Scientist: The target is a CENP-V/GFA domain-containing protein from Rhodobacterales: MVRGGCLCGGVTFELTGALRNSVACHCIQCRKTSGHYVSATQVGPEQLLLTRQDSLQWYQSSPVAARGFCNICGSSLFWRHDGDNGATSVMSGTLDAPTGIATEKHIFVADKGDYYTIADGLPQQGQ

The starting design is an 82-residue minibinder: GSGGPPSRIERYLYREFRRQYRRLRRENARNGNLSDEEVMRDAFRAAARAGDFMFYMDDEEAQERFFRRIQRALRTGSREFQ

Structure prediction before any mutation:
């Protein structure tokens, strides 16, 4: 079990079961919601337990997807889609150490910001 | 999915893919040098971005299967995703 939450503690959660390695996403939405890019793991609905959600708010970022954030401190926490029993992406930076996971690849590198380079040698996907 | 009726999300993504492909093809014809395959790849990325669906697409095999399905639908004029 791995715990996490937002900066102010208004949102706290627990992740149960095996966690896959984290994926770094350089898409425009991830950059704008975080101020850089994000790295995220992904879990099924039975793996995520919200233990506190007083300040959890969802922004419907498209007709089919929403992003969860803390409306007090602004922490970007979650992504999910509106499909049946859809997975939830959890921003790995919101997890308490030890996480037991590492970033394994980069996606949507075609949307990368121009102000940084990726130099860690991990696989990169343009999308 | 693979051979079943398209989900609501898949129908949305295909509709966006078509819209983006029409736009990007016109831009490419005026001042670009991309192959049609590259234009379709760019359109697919743009559709995923419009849907904020990038985290669903981190599975390369699933992504490629879906891309090939929508590419085929576009080329053949299929009504599969209506």
């Amino acid at each position: 079990m791995v715990r996490g939450g937002c900066l102010c503690g208004g949102v706290t959660f627990e992740l149960t079961g095996a966690l896959r390695n984290s994926v770094a996403c350089h898409c425009i939405q991830c950059r704008k919601t975080s101020g850089h890019y994000v790295s995220a793991t992904q879990v099924g609905p039975e793996q995520l337990l919200l233990t506190r959600q007083d300040s959890l708010q969802w922004y419907q970022s498209s007709p089919v997807a929403a992003r969860g954030f803390c409306n007090i401190c602004g922490s970007s926490l979650f992504w999910r889609h509106d499909g049946d029993n859809g997975a939830t992406s959890v921003m790995s930076g919101t997890l308490d150490a030890p996480t037991g996971i590492a970033t394994e690849k980069h996606i949507f590198v075609a949307d990368k910001g121009d102000y940084y380079t990726i130099a860690d040698g991990l696989p990169q996907q343009g999308q | 999915g693979s051979g079943g009726p398209p989900s609501r999300i898949e129908r949305y993504l295909y509709r966006e893919f078509r819209r983006q492909y029409r736009r990007l093809r016109r831009e490419n014809a005026r001042n670009g040098n991309l192959s049609d395959e590259e234009v379709m790849r760019d359109a697919f990325r743009a559709a995923a971005r419009a849907g904020d669906f990038m985290f669903y697409m981190d599975d390369e095999e699933a992504q490629e299967r879906f891309f090939r399905r929508i590419q085929r639908a576009l080329r053949t004029g299929s009504r599969e995703f209506q």

How does it sit?

Colleague: The binder loop after helix 2 lies across the target's strands, with D52 pairing with target R67, F55 nestling against target W79 and its neighbours, and D58 pairing with target R20. The binder's helices add contacts around it. All structures and outcomes here are computed predictions, with no binding measured.

Scientist: Will the target be bound less tightly after F55M?

Colleague: No, about equally tightly, by prediction. Methionine keeps target W79, S89 and M91, but loses the ring's contacts with C25, C30, V38 and A40 and the backbone hydrogen bond to Q42. A flexible hydrophobic side chain seems an adequate substitute. The starting design remains the current lead.

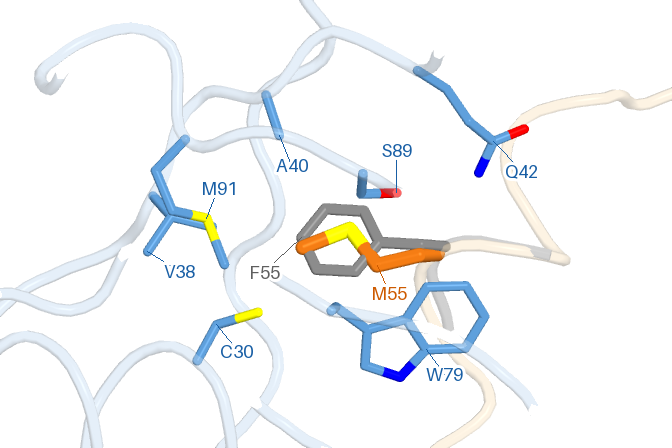
F55M near target C30, W79 and M91, with the old side chain gray, the new one orange and target residues blue. Throughout, dashed lines are the polar contacts of just the one model drawn; the description keeps to bonds found in a majority of the models.

Scientist: Suppose Q63R were introduced. What would happen to binding?

Colleague: Little change is predicted. In helix 3, glutamine only grazes target Q127, while arginine hydrogen-bonds to target Q125. The new bond brings no clear benefit, so Q63 stays.

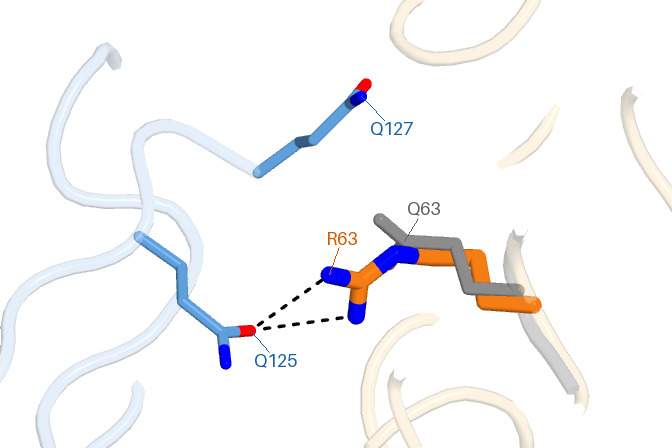
Q63R with target Q125 and Q127.

Scientist: Where does R8N land relative to the current lead?

Colleague: On par, as modelled. Helix 1 loses its salt bridge to target D82, while binder Y56 picks up target W79 and H81, perhaps compensating. R8 stays.

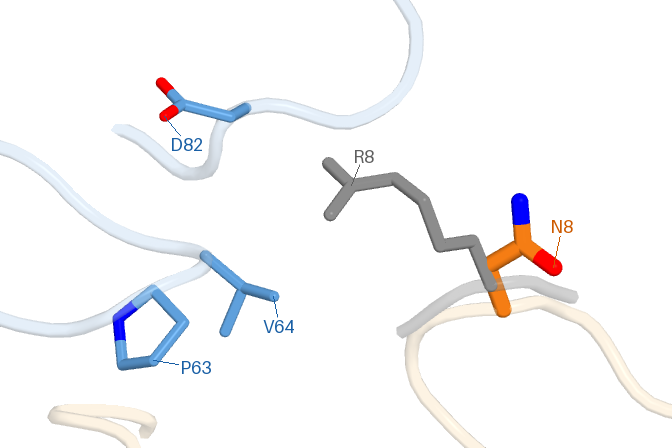
R8N with target P63, V64 and D82.

Scientist: Does E60T loosen the hold?

Colleague: No, the predicted hold is similar. Glutamate in helix 3 rests against target Q125, whereas the shorter threonine just brushes it and target K105. That contact appears dispensable, and the lead is unchanged.

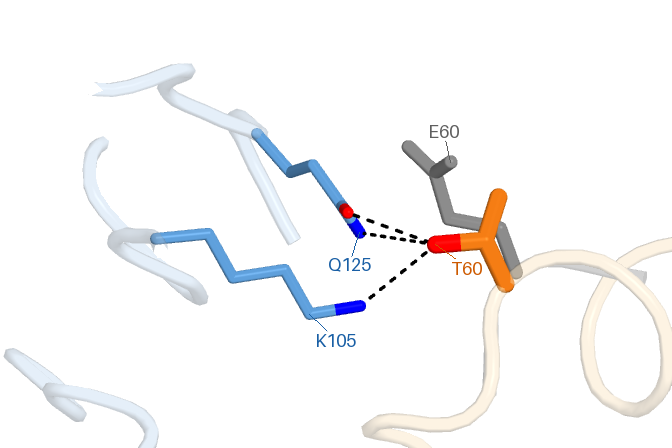
E60T with target K105 and Q125.

Scientist: What would R49H and D52R do together?

Colleague: Predicted binding would weaken greatly. In the lead, binder R49 makes a backbone hydrogen bond to target Q29, and binder D52 bonds to target S61 and R67. The mutated design cannot be placed reliably, so its contacts are unknown. Arginine facing R67 could be repelled, though this pair cannot separate the mutations' effects.

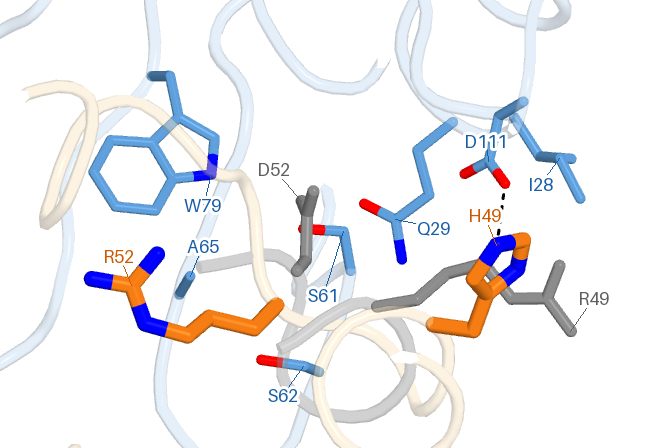
R49H and D52R with target Q29, S61 and W79.

Scientist: Where does D52L alone land?

Colleague: Far below the lead in the predictions. Leucine loses the salt bridge to target R67 and the hydrogen bond to S61, only skims W79, and the binder shifts. This polar site apparently needs aspartate's small, charged group, so D52 stays.

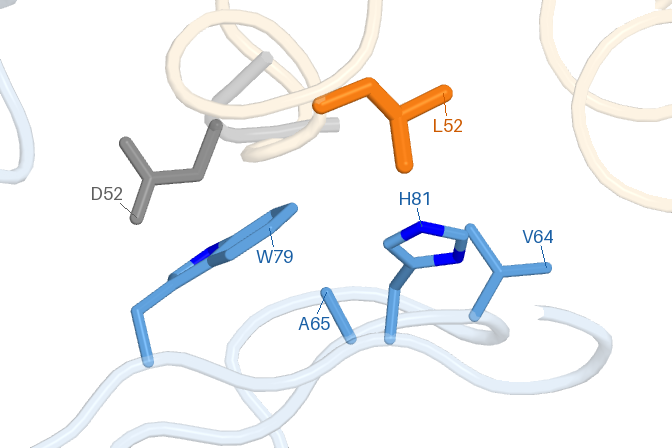
D52L with target V64, W79 and H81, the old binder laid onto the new pose.

Scientist: Will the target be bound less tightly after D58E?

Colleague: No, more tightly, the prediction says. This loop residue keeps its salt bridge to target R20 and backbone hydrogen bond to K105, and now reaches V23. The extra methylene probably adds packing while preserving the charge pair. Binder R45 and Q63 also gain hydrogen bonds to target Q127. This becomes the current lead.

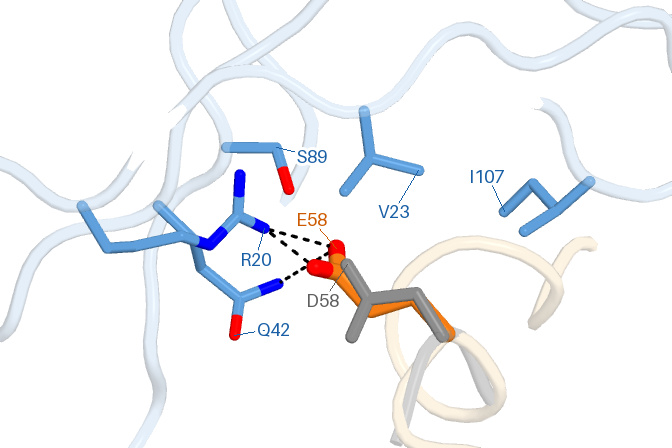
D58E with target R20, V23 and I107.

Scientist: Suppose Y12I were added to it?

Colleague: Expect little change in binding. Tyrosine in helix 1 covers target P63 and V64, and isoleucine keeps only V64. A smaller hydrophobic group seems to suffice, but Y12 stays.

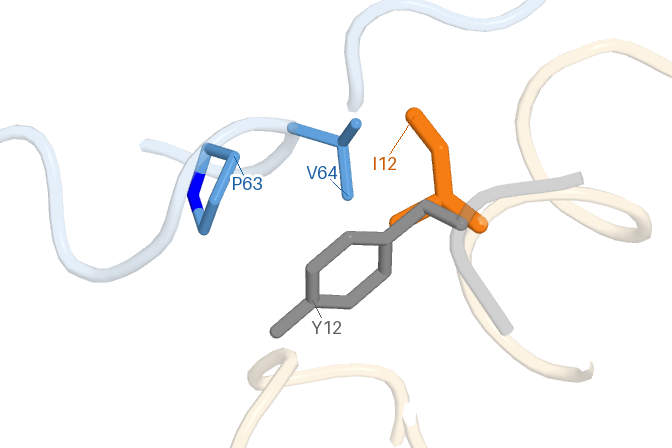
Y12I with target P63 and V64.

Scientist: Where does a design with R8S and Y12R fall?

Colleague: Far below the lead, as computed. Serine loses the hydrogen bond R8 now makes to the backbone of target P63, and R12 touches target V64 but not P63. A charge may suit that nonpolar patch poorly, although neither mutation is isolated here.

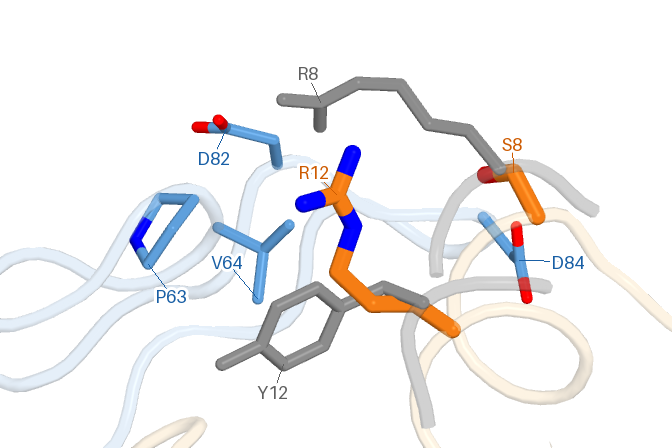
R8S and Y12R with target P63, V64 and D82.

Scientist: Is binding weaker with Y12M and D52Y?

Colleague: Yes, it is predicted to be much weaker. No dependable arrangement emerges to compare with the lead's, where Y12 meets target P63 and V64 and D52 pairs with target R67. A bulky, uncharged ring at 52 is the likelier cause, given D52L, but Y12M may contribute.

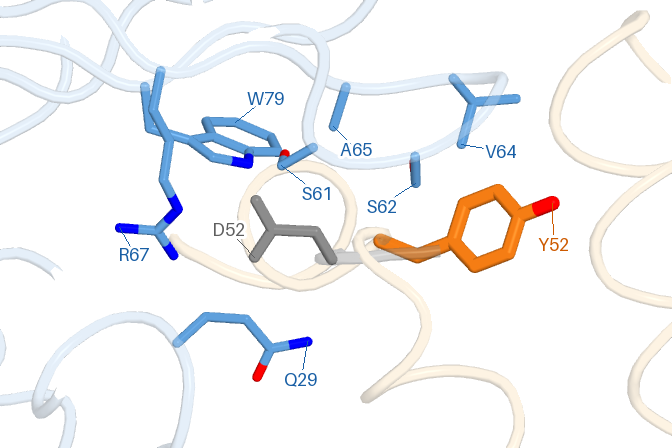
D52Y with target S61, R67 and W79, the variant laid onto the earlier design's pose.

Scientist: What would happen with M54L and Y56V?

Colleague: Binding would be expected to weaken. In the loop, L54 trades target Q29 for C30 and W79, and V56 adds target H81 to W79. However, binder F55 loses target M91 and its backbone hydrogen bond to Q42. Branched side chains on either side may unseat it. Neither is kept.

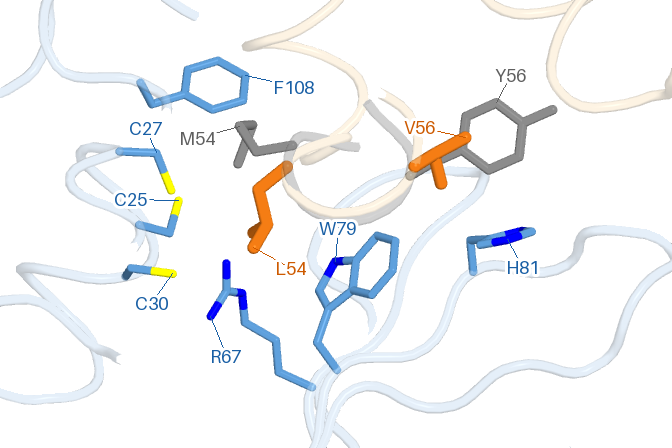
M54L and Y56V with target C30, W79, H81 and F108.

Scientist: How does Y12R with E58D compare with the lead?

Colleague: It is predicted to fall far below. R12 again loses target P63, and the shorter acid at 58 loses target V23. Undoing D58E probably costs something, and both designs carrying Y12R fare very poorly, which casts suspicion on that arginine.

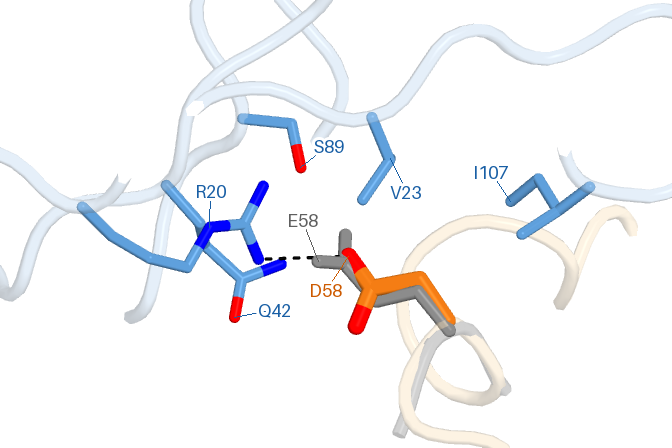
E58D with target R20, V23 and I107.

Scientist: Will R8V weaken the grip?

Colleague: No, the modelled grip is about equal. Valine gives up the hydrogen bond to target P63's backbone and finds no lasting partner, suggesting that bond matters little. The lead stands.

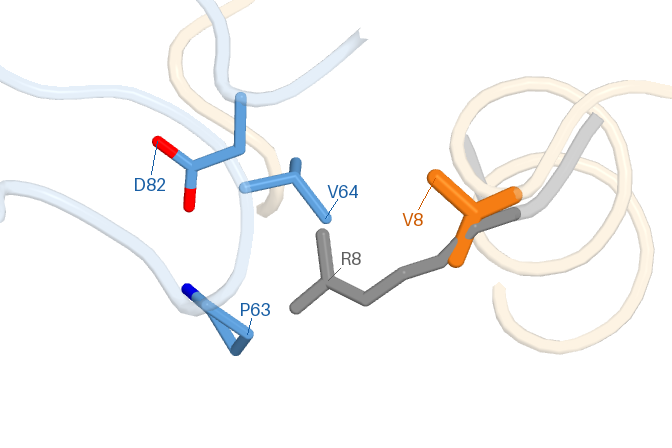
R8V with target P63, V64 and D82.

Scientist: Suppose R8E reversed the charge there?

Colleague: Predicted binding would hardly move. Glutamate also loses target P63 and makes no stable contact, so it may simply stay clear of the like charge on target D82. R8 is retained, but this tolerance points further to Y12R in the pair with R8S.

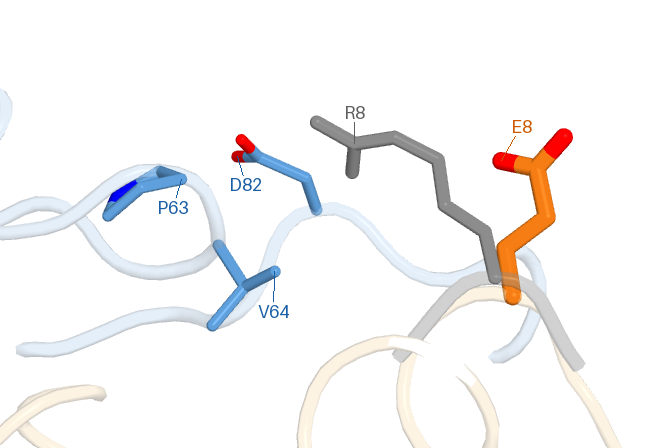
R8E with target P63, V64 and D82.

Scientist: Where does F55P land?

Colleague: Below the lead, by prediction. Of phenylalanine's target contacts, proline keeps only W79, and the backbone hydrogen bond to Q42 goes. Binder M54 also loses target C27 and Q29. Proline is small, rigid and lacks a backbone NH, so it probably underfills the site and distorts the loop.

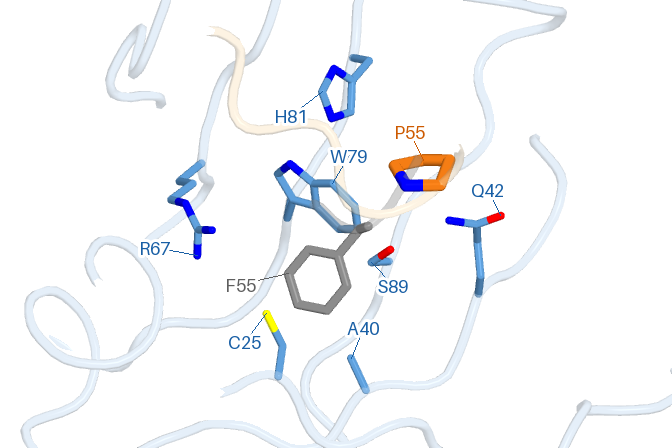
F55P with target C25, A40, Q42 and W79.

Scientist: Will the target be held less tightly after R49N?

Colleague: No, tighter binding is predicted. Arginine in helix 2 forms a salt bridge with target D111. Asparagine hydrogen-bonds to D111 instead, keeps the backbone bond to target Q29, and both touches target I28 and bonds to its backbone. A short amide seems to fit these nearby groups better. This is now the current lead.

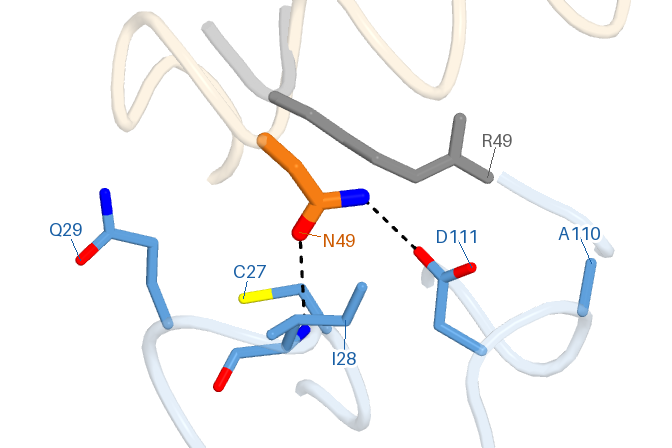
R49N with target I28, Q29 and D111.

Scientist: What would M54A and A62R do to it?

Colleague: Predicted binding would improve. Alanine in the loop keeps target C27 and F108 while losing C25 and Q29, and binder F55 gains target M91. Position 62 in helix 3 has no consistent target contact before or after. A smaller neighbour might let F55 settle, but the contacts do not reveal which mutation helps. Both join the lead.

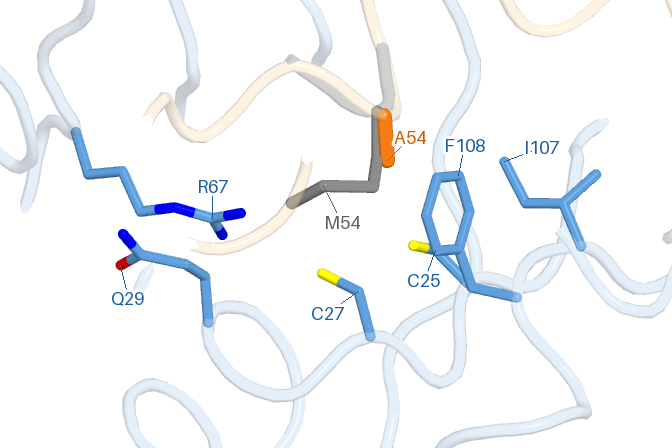
M54A with target C25, C27, Q29 and F108.

Scientist: Where does F55M with E58D stand?

Colleague: Below the lead, as modelled. Methionine loses target A40, S89, M91 and the backbone bond to Q42. Aspartate keeps target R20 but loses I107 and the backbone bond to Q125. Since F55M alone changes little in the starting design, the shorter acid is the likelier cause, though the background differs.

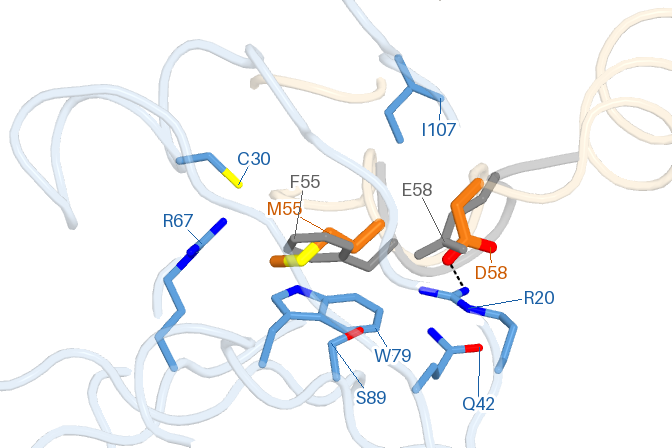
F55M and E58D with target R20, Q42, W79 and I107.

Scientist: Is the target bound less tightly with I9W and F44H?

Colleague: Yes, less tightly, by prediction. Tryptophan in helix 1 extends from target V64 to H81 and G83, and histidine in helix 2 swaps packing against target Q127 for a hydrogen bond. Meanwhile, binder F55 and E58 lose their backbone bonds to target Q42 and Q125. The new flanking contacts may come at the loop's expense, and neither mutation is kept.

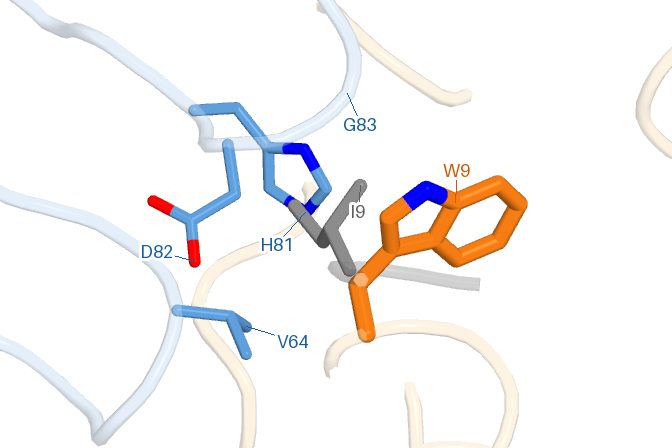
I9W with target V64, H81 and G83.

Scientist: Which design is best overall?

Colleague: The one carrying R49N, M54A, D58E and A62R, which is predicted to be far better than the start and has a confidently modelled interface: GSGGPPSRIERYLYREFRRQYRRLRRENARNGNLSDEEVMRDAFRAAANAGDFAFYMEDEERQERFFRRIQRALRTGSREFQ

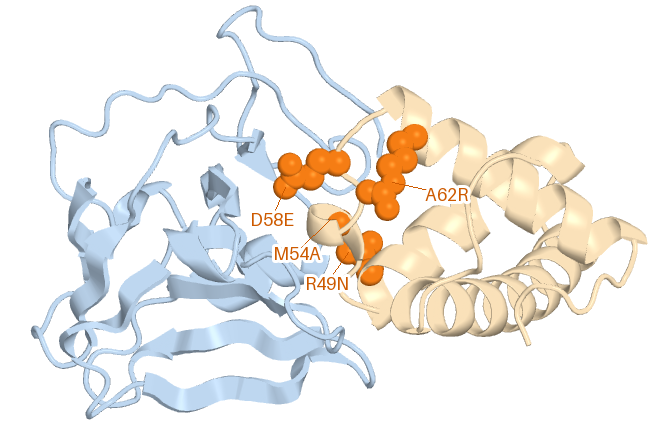
The whole final complex, target pale blue and binder pale orange, with side chains that differ from the start as orange spheres.

Scientist: What does this target want from a binder?

Colleague: The predictions favor a loop with an acid on each side of a hydrophobic centre. That means aspartate at binder position 52 for target S61 and R67, glutamate at 58 for target R20 and V23, and a sizeable nonpolar residue at 55 against target W79 and M91. Around the loop, they favor asparagine at 49 for target I28 and D111, and tyrosine or isoleucine at 12 against target V64. Alanine at 54 and arginine at 62 are supported only as a pair, while positions 8, 60 and 63 tolerate the single mutations tried.

They argue against replacing D52, putting proline at 55 and, probably, putting arginine at 12. They also disfavor extra contacts that come with the loss of the loop's backbone hydrogen bonds.